The target is a bacterial aldo/keto reductase, from an enzyme family that typically reduces carbonyl compounds. Its site combines strands, including an exposed backbone edge, with neighbouring helices and loops.

Target sequence: MYGRAEEVVGAITTQLPNPDSFFYATKVWTQGREAGRRQMQDSLRKLGRPRVDLMQIHNLLDWQTHLPLLRAWKASGKVRYLGITHYTDSRHEELERVMRRESFDFVQFNYSILDRHAEQRLLPAAADLGVATLINRPFSEGVLLEKLYRRPLPPWAAELGVSTWAGFLLKFILSHPAVTCVIPGTSRPEHLTDNLAAATGPLPDAATREKMAAYVQNL

The starting design was a 68-residue minibinder: MSDDDDILEQFKTRKFIVWDTSDGILPLEPLPNGRVLVEPVDNEESKLTEEEIKELFEEALKQAEKLK

Computed backbone of the complex, before any changes:
């Protein structure tokens, strides 16, 4: 249940000449088989799509109940890829267990330069299983950026092709070998160029990643 | 289409970043096959007008074309 976000996506993309150029990802977030079915059908209707590219079980809510229908939708072509999500460190062990027991194409979870818990088991497990990773909360819902924006970037940040804290933080996340993509959540519109810069150019190596983390930790 | 059939493998071999639309409803991500990832999020209504959101979607598609 995403307020009007799915309807906004549907309204905008149908006005564009090539709505099939989008990779549509959404989530099911409810208890119960019939409620889940209805929500998944409502998602297609709101998006204005006969199928979506990625359907995720949001926050693992009732995941065992929803999985059989999601598999049926994948088999029929209504969903291309399946995923599971969460956003807190305390649920990383459960994400790993579920991912190891059942086949998923994507896993989404929290990871940032100051919250590296996912590096312990979850990121390695995704790599071992060939599961794509979507990183949420790269800025801890903006809290990290609010703490850092008044502090200087290290002089060597320019060597990474970034000039803002948002770019710096994203570059750290993207540099982990098991990270597939990152979803910043909330940010100021003027950061679009900086976010794009983080996706281009060289990524820091392991030594530089630790230098970045140490710098941030000692601020 | 074979490019569409390979999207997951493309995800696994390349790094991606979602466009940050913090005043908006929707992260957008240019993908290497010229497509744009869109994932509706549970957030407040955007302060952007419908035309401004449409312009962001159009720009995301343009950037995705550059990544091909």
């Amino acid at each position: 249940m995403y307020g009007r976000a799915e309807e906004v996506v549907g309204a905008i993309t149908t006005q564009l000449p090539n709505p099939d150029s989008f990779f549509y990802a959404t989530k099911v977030w409810t208890q119960g088989r019939e409620a889940g079915r209805r929500q998944m059908q409502d998602s297609l209707r709101k998006l204005g799509r006969p199928r979506v590219d990625l359907m995720q079980i949001h926050n693992l809510l009732d995941w065992q109940t929803h999985l059989p229908l999601l598999r049926a939708w994948k088999a029929s072509g209504k969903v291309r890829y399946l995923g599971i999500t969460h956003y807190t460190d305390s649920r990383h062990e459960e994400l790993e267990r579920v991912m190891r027991r059942e086949s998923f194409d994507f896993v989404q979870f929290n990871y940032s330069i100051l919250d590296r818990h996912a590096e312990q088991r979850l990121l390695p497990a995704a790599a071992d299983l060939g599961v794509a990773t979507l990183i949420n909360r790269p800025f801890s819902e903006g809290v990290l950026l609010e703490k850092l924006y008044r502090r200087p970037l290290p002089p060597w940040a320019a060597e990474l092709g970034v000039s803002t804290w948002a770019g710096f933080l994203l570059k750290f996340i993207l540099s982990h070998p098991a990270v597939t993509c990152v979803i910043p959540g909330t940010s100021r519109p003027e950061h679009l160029t900086d976010n794009l810069a983080a996706a281009t150019g060289p990524l820091p190596d392991a030594a530089t990643r630790e230098k970045m983390a140490a710098y941030v930790q000692n601020l | 289409m074979s490019d569409d059939d390979d999207i997951l493998e493309q995800f696994k071999t390349r790094k991606f970043i979602v466009w940050d639309t913090s005043d908006g409803i929707l992260p957008l991500e240019p993908l290497p096959n010229g497509r744009v990832l869109v994932e509706p999020v549970d957030n407040e209504e955007s302060k952007l007008t419908e035309e401004e959101i449409k312009e962001l979607f159009e720009e995301a598609l343009k950037q995705a074309e550059k990544l091909k």

All structures and binding effects here were computed, and none should be taken as an experimental result.

## Round 1: I17V/T21F/E29I

For the I17V/T21F/E29I variant, predicted affinity improved. Binder Phe21 packed against target Pro189, whereas threonine had only grazed target Ser187. In a binder loop, Val17 traded target Leu170 for Ala198, while Ile29 found no steady partner. The added nonpolar contact may have helped, though no swap was tested alone. All three were carried forward.

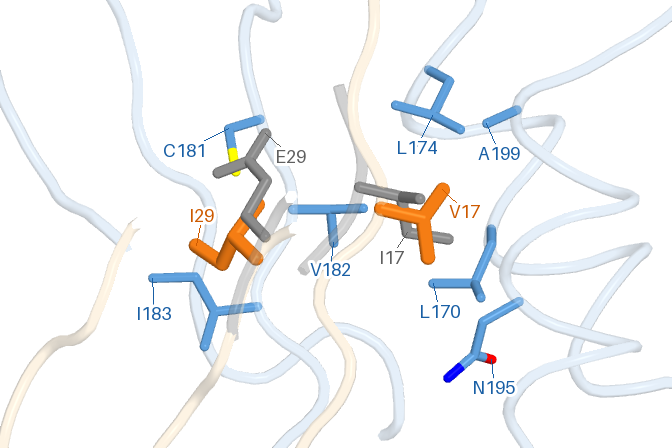
I17V and E29I near target Leu174, Cys181, Val182 and Asn195, with old side chains gray, new ones orange and target residues blue. Each close-up shows one of several predicted models, with close polar atoms joined by dashes; some don't hold up in repeat predictions, and the text doesn't count them.

## Round 2: R35K/L37V/I53S

The R35K/L37V/I53S variant's computed affinity decreased. On the binder's third strand, Lys35 and Val37 kept their predecessors' contacts. In its second helix, Ile53 had rested on target Val8 and Ile12, but serine scarcely reached Ile12. Losing that hydrophobic cover was a plausible cost.

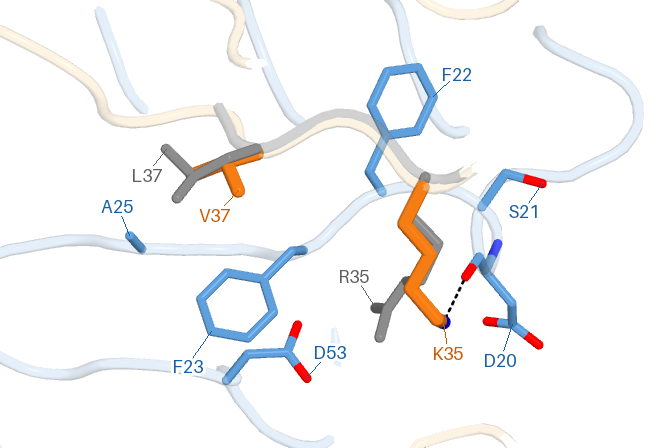
R35K and L37V beside target Asp20, Ser21 and Phe23.

## Round 3: F11H/V38D/L61S

Next to the running best, F11H/V38D/L61S was predicted to bind worse. It could not be placed reliably on the target. Binder Phe11 had packed on target Phe23 and Phe106, Val38 on Val9 and Phe22, and Leu61 on Phe22. Each swap put a polar group against a greasy surface, probably sacrificing hydration for little return.

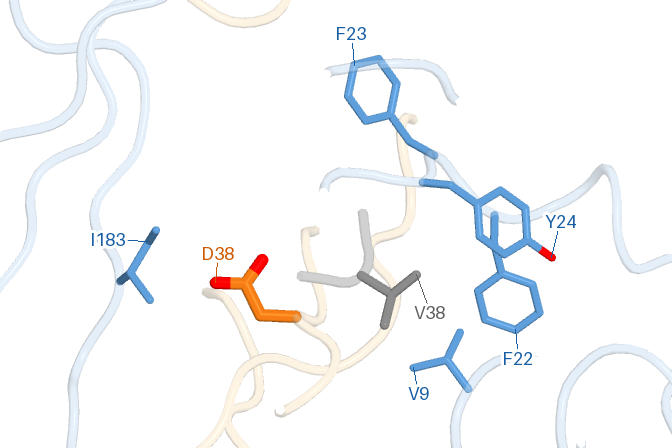
V38D, laid onto the earlier pose, near target Val9, Phe22 and Tyr24.

## Round 4: L8E/R35A

The L8E/R35A variant showed poorer modelled binding. In the binder's first helix, Glu8 kept target Tyr81 but lost Phe106. Binder Ala35 lost arginine's hydrogen bond to the backbone of target Asp20. Either loss could have mattered.

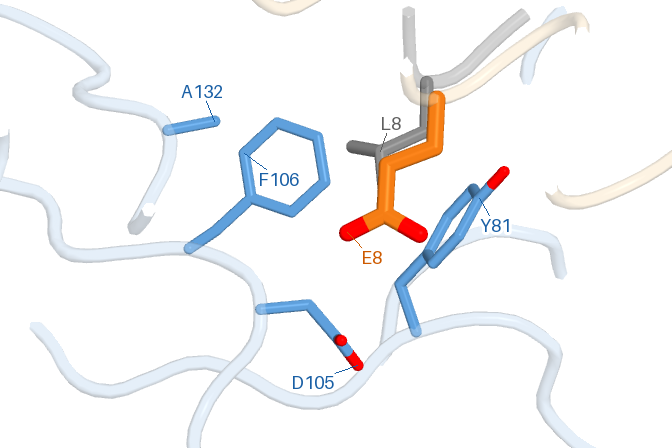
L8E beside target Tyr81, Asp105 and Phe106.

## Round 5: K15Y/V36W/E50I

Relative to the running best, K15Y/V36W/E50I seemed to disfavor complex formation, and the prediction gave no dependable placement. Binder Lys15 had hydrogen-bonded to the backbone of target Leu174, His176 and Val179, an arrangement suited to a flexible amine. Tryptophan may have crowded the strand pairing between binder Val36 and target Ser21 and Phe23, and isoleucine could not replace binder Glu50's hydrogen bond to target Gln15.

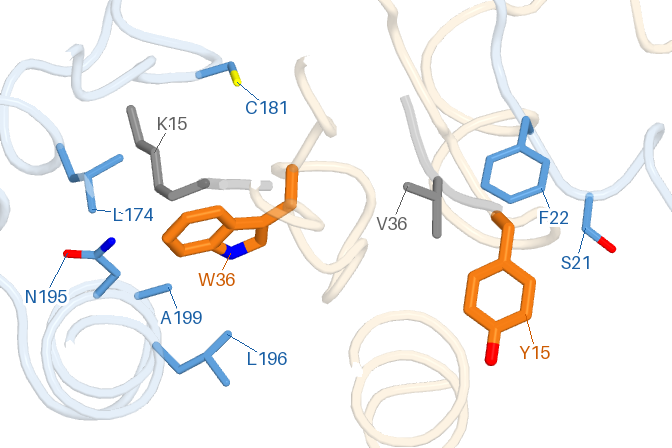
K15Y and V36W, laid onto the earlier pose, near target Leu174, Ser21 and Phe22.

## Round 6: K15H/W19Y/L61F

With K15H/W19Y/L61F, the binder was expected to hold the target more loosely. Binder His15 lost lysine's hydrogen bonds, Tyr19 lost tryptophan's packing on target Pro189 and Leu192, and Phe61 left target Phe22. The whole binder also shifted, making blame hard to assign.

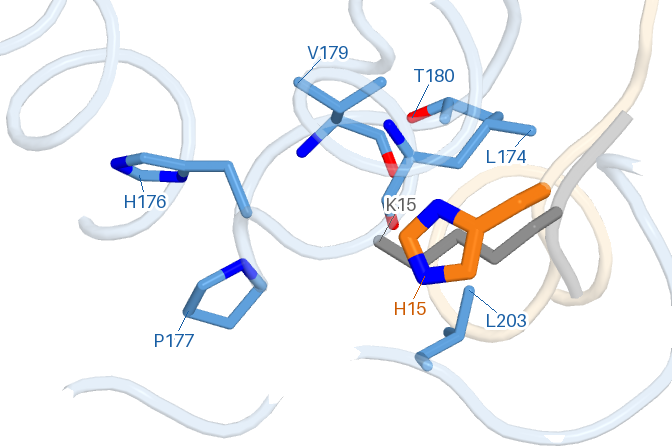
K15H beside target Leu174, His176 and Val179.

## Round 7: K15M/I29L/F57T

For K15M/I29L/F57T, predicted affinity declined. Binder Met15 resembled lysine in shape but lacked the amine for bonding to the target backbone. Binder Thr57 lost phenylalanine's contacts with target Ile12 and Thr13. Binder Leu29 gained target Cys181, apparently without compensating.

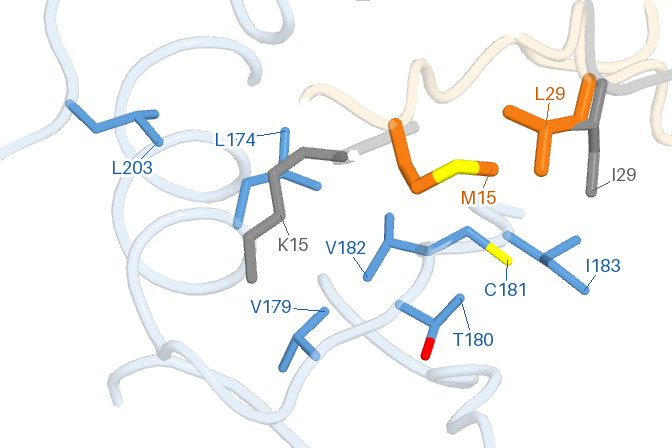
K15M and I29L near target Leu174, Val179 and Cys181.

## Round 8: I7L/V18G/R35Q

The I7L/V18G/R35Q variant's computed affinity increased, and it became the running best. Binder Leu7 stayed on target Phe23. Binder Gly18 gave up side-chain packing but retained its backbone bond to target Val182. Binder Gln35 preserved the bond to target Asp20 while removing a positive charge near target Arg80. That relief may have helped, as may new packing by binder Ile29 on target Ile183 and Leu37 on target Ala25.

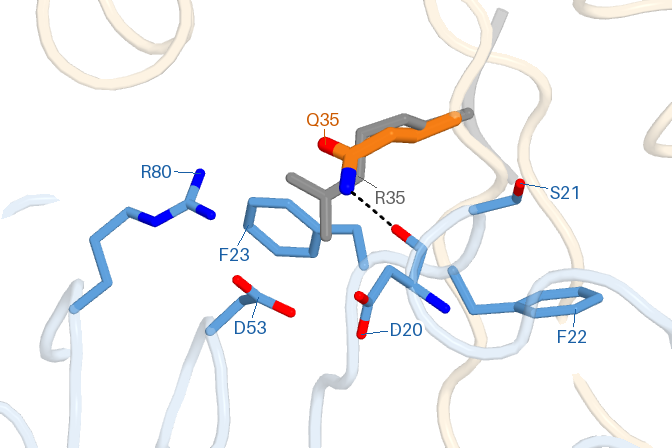
R35Q among target Asp20, Ser21, Asp53 and Arg80.

## Round 9: F11M/V38S/E39D

Compared with the running best, F11M/V38S/E39D bound worse in the prediction. Binder Ser38 maintained strand pairing but lost packing on target Val9, Phe22 and Tyr24. Binder Met11 kept target Phe106 but lost Thr180 and Cys181, while Asp39 preserved glutamate's contacts. Backbone pairing seemed insufficient without the surrounding hydrophobic packing.

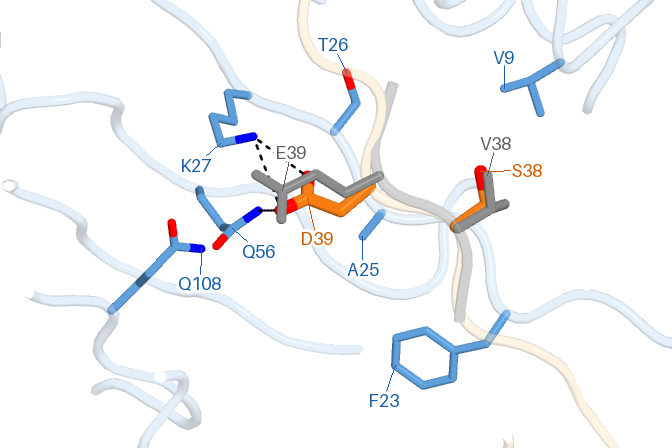
V38S and E39D near target Val9, Phe23, Lys27 and Gln56.

## Round 10: L26K/E52Q/F57E

The L26K/E52Q/F57E variant showed far poorer predicted binding, with no trustworthy docked position. Binder Leu26 had touched target Val9, and Phe57 had covered target Val9, Ile12, Thr13 and Phe22. Charges probably suited this largely nonpolar patch badly. Binder Glu52 had no stable contact to lose.

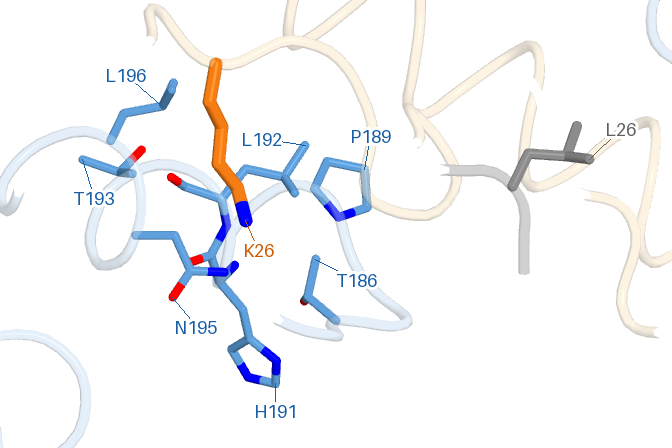
L26K, laid onto the earlier pose, with target Pro189, Leu192 and Leu196.

## Round 11: W19L/L37Q/E39W

Relative to the running best, W19L/L37Q/E39W was predicted to strongly disfavor complex formation. Binder Trp39 reached target Leu54 and Leu134 but forfeited the salt bridge to Lys27 and hydrogen bond to Gln56. Binder Leu19 added target Leu196, while Gln37 lost target Ala25. Touching more residues did not help, perhaps because polar and nonpolar partners were now mismatched.

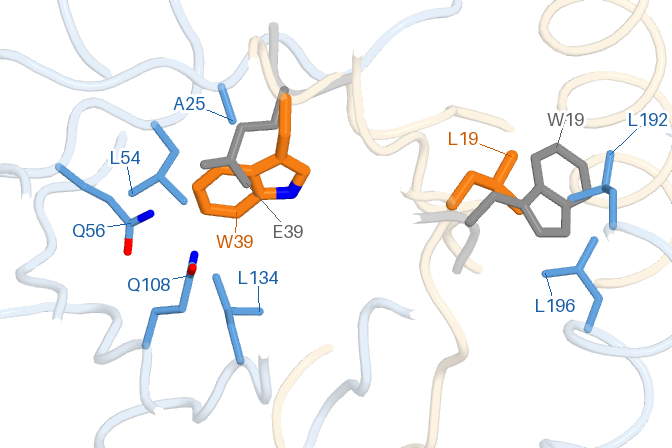
E39W and W19L with target Leu54, Gln56, Leu134 and Leu192.

## Round 12: E39K/V41R/I53F

With E39K/V41R/I53F, modelled binding was about as tight as the running best's, and the swaps were not kept. Binder Lys39 lost the salt bridge but hydrogen-bonded to target Gln56 and Gln108, suggesting that a negative charge was dispensable there. Binder Phe53 added target Val8 to its Ile12 contact, and Arg41 remained peripheral.

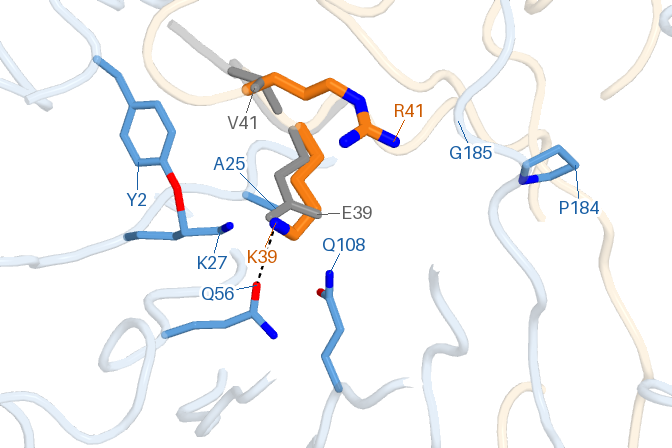
E39K and V41R near target Tyr2, Lys27, Gln56 and Gln108.

## Round 13: K54R/Q63H

For K54R/Q63H, predicted affinity held steady, leaving the running best in place. Binder Arg54 kept target Ile12 and Leu16 and added a hydrogen bond to Gln15, possibly worth little in competition with water. Binder His63 rested on target Leu196, as glutamine had.

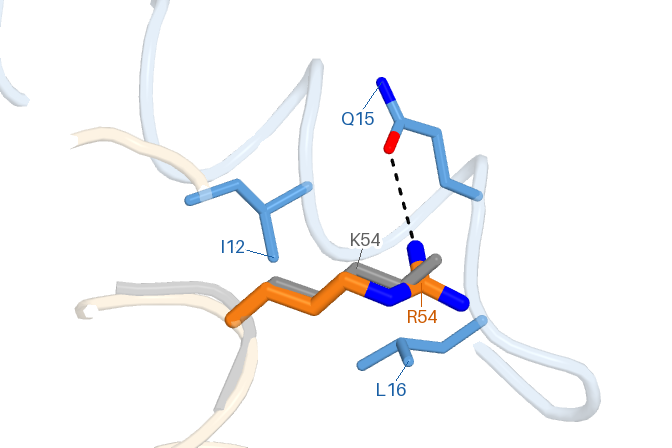
K54R beside target Ile12, Gln15 and Leu16.

## Round 14: L7M/P30W

The L7M/P30W variant's computed affinity decreased. Binder Met7 extended beyond target Phe23 to Arg80 and Tyr81, while Trp30 touched target Leu192 in place of Leu196. Binder Pro27 and Asp42 lost contacts elsewhere, but these mixed changes did not clearly explain the decline.

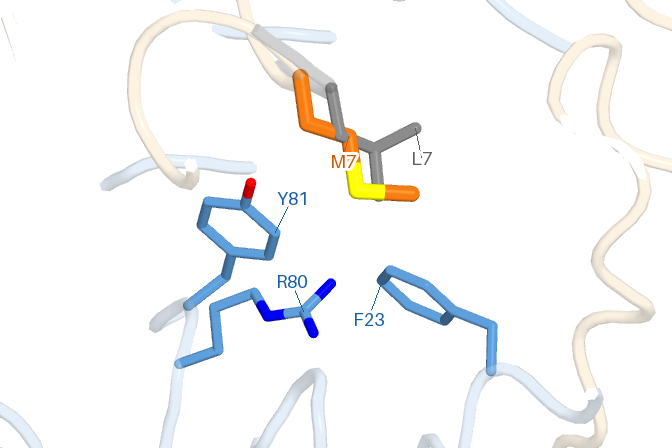
L7M beside target Phe23, Arg80 and Tyr81.

## Round 15: F16L/W19F

Next to the running best, F16L/W19F was predicted to bind better, and both swaps were kept. Binder Leu16 retained backbone bonds to target Thr180 and Val182 and packing on Cys181, though no longer on Thr180. Binder Phe19 stayed on target Leu192. Smaller hydrophobic groups may have fitted more easily, but the contacts offered no clear cause.

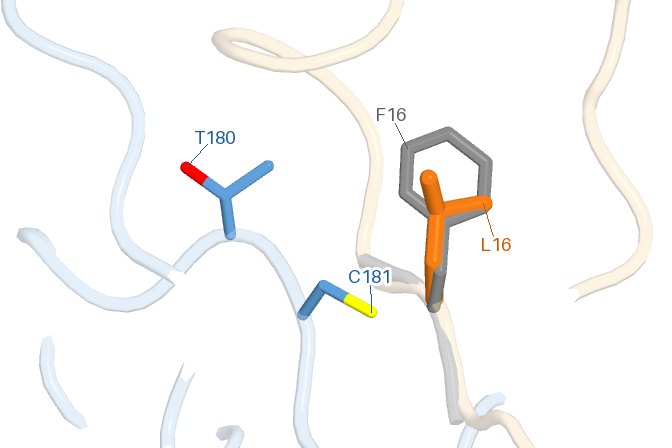
F16L beside target Thr180 and Cys181.

## Round 16: P27T/L37M

The P27T/L37M variant showed better modelled binding and became the running best. Binder Thr27 only brushed target Ile183, where proline had packed, and Met37 kept target Phe23 and Ala25. Elsewhere, binder Phe19 gained target Leu196 and Ile25 gained target Val8, while other contacts lapsed. Any benefit may have come from overall resettling.

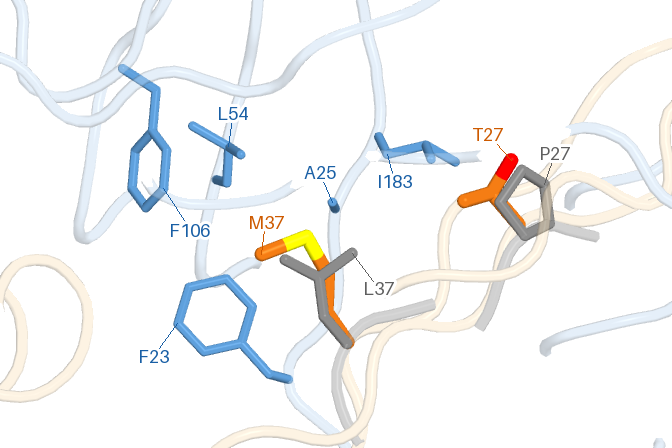
L37M and P27T near target Phe23, Ala25 and Ile183.

## Round 17: D20K/F57M

Relative to the running best, D20K/F57M seemed to leave predicted complex formation unaffected, and was not adopted. Binder Lys20 kept its bonds to target Pro184 and Thr186; these ran between backbones, perhaps explaining why charge reversal was tolerated. Binder Met57 still covered target Ile12 and Phe22, though it lost Thr13 and Leu16.

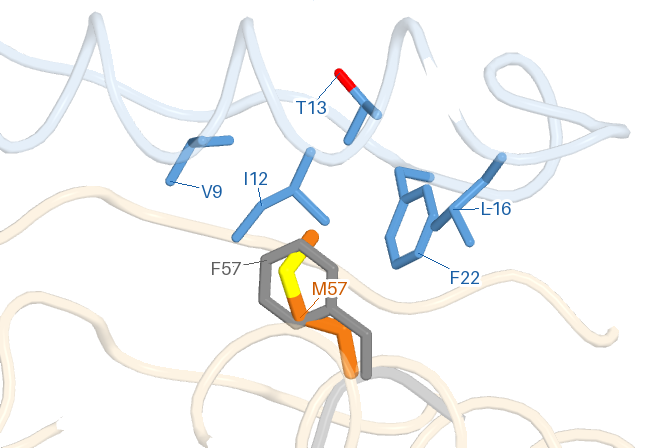
F57M near target Ile12, Thr13, Leu16 and Phe22.

## What the target wants

The best design emerged from round 16, carrying I7L/F16L/V17 in place of the original residues at those positions, along with V18G/W19F/T21F/P27T/E29I/R35Q/L37M. It was predicted to bind far better than the start, with a confidently modelled interface.

Final sequence: MSDDDDLLEQFKTRKLVGFDFSDGILTLIPLPNGQVMVEPVDNEESKLTEEEIKELFEEALKQAEKLK

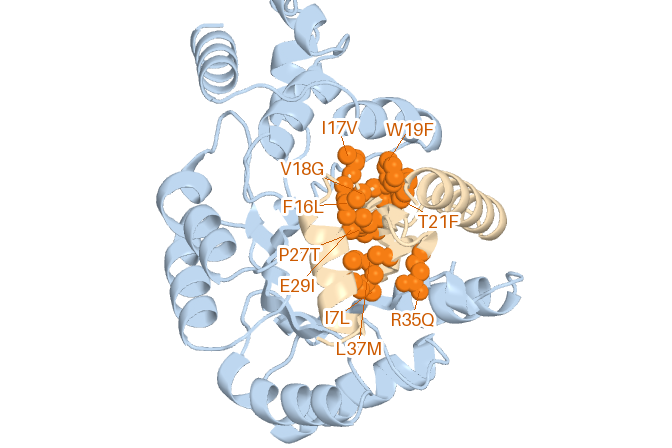
The final complex, with the target pale blue, the binder pale orange and side chains changed from the start as orange spheres.

Because swaps came in groups, individual preferences remain inferences. The predictions favored backbone pairing along two stretches: binder 36 and 38 with target Ser21, Phe23 and Ala25, and binder 16, 18 and 20 with target Thr180 to Thr186. Around these, they favored hydrophobic side chains: binder Leu8 and Phe11 against target Phe106, Val38 against Val9 and Phe22, Phe19 and Phe21 against Leu192, leucine or methionine at 37 against Phe23, and sizeable nonpolar residues at 53 and 57 against Ile12.

Among the binder's polar positions, the predictions favored lysine at 15 for the target loop's backbone, glutamine at 35, and a long hydrogen-bonding side chain at 39. They disfavored replacing Lys15, putting tryptophan at 36 or 39, and bringing small polar or charged groups onto the hydrophobic patches.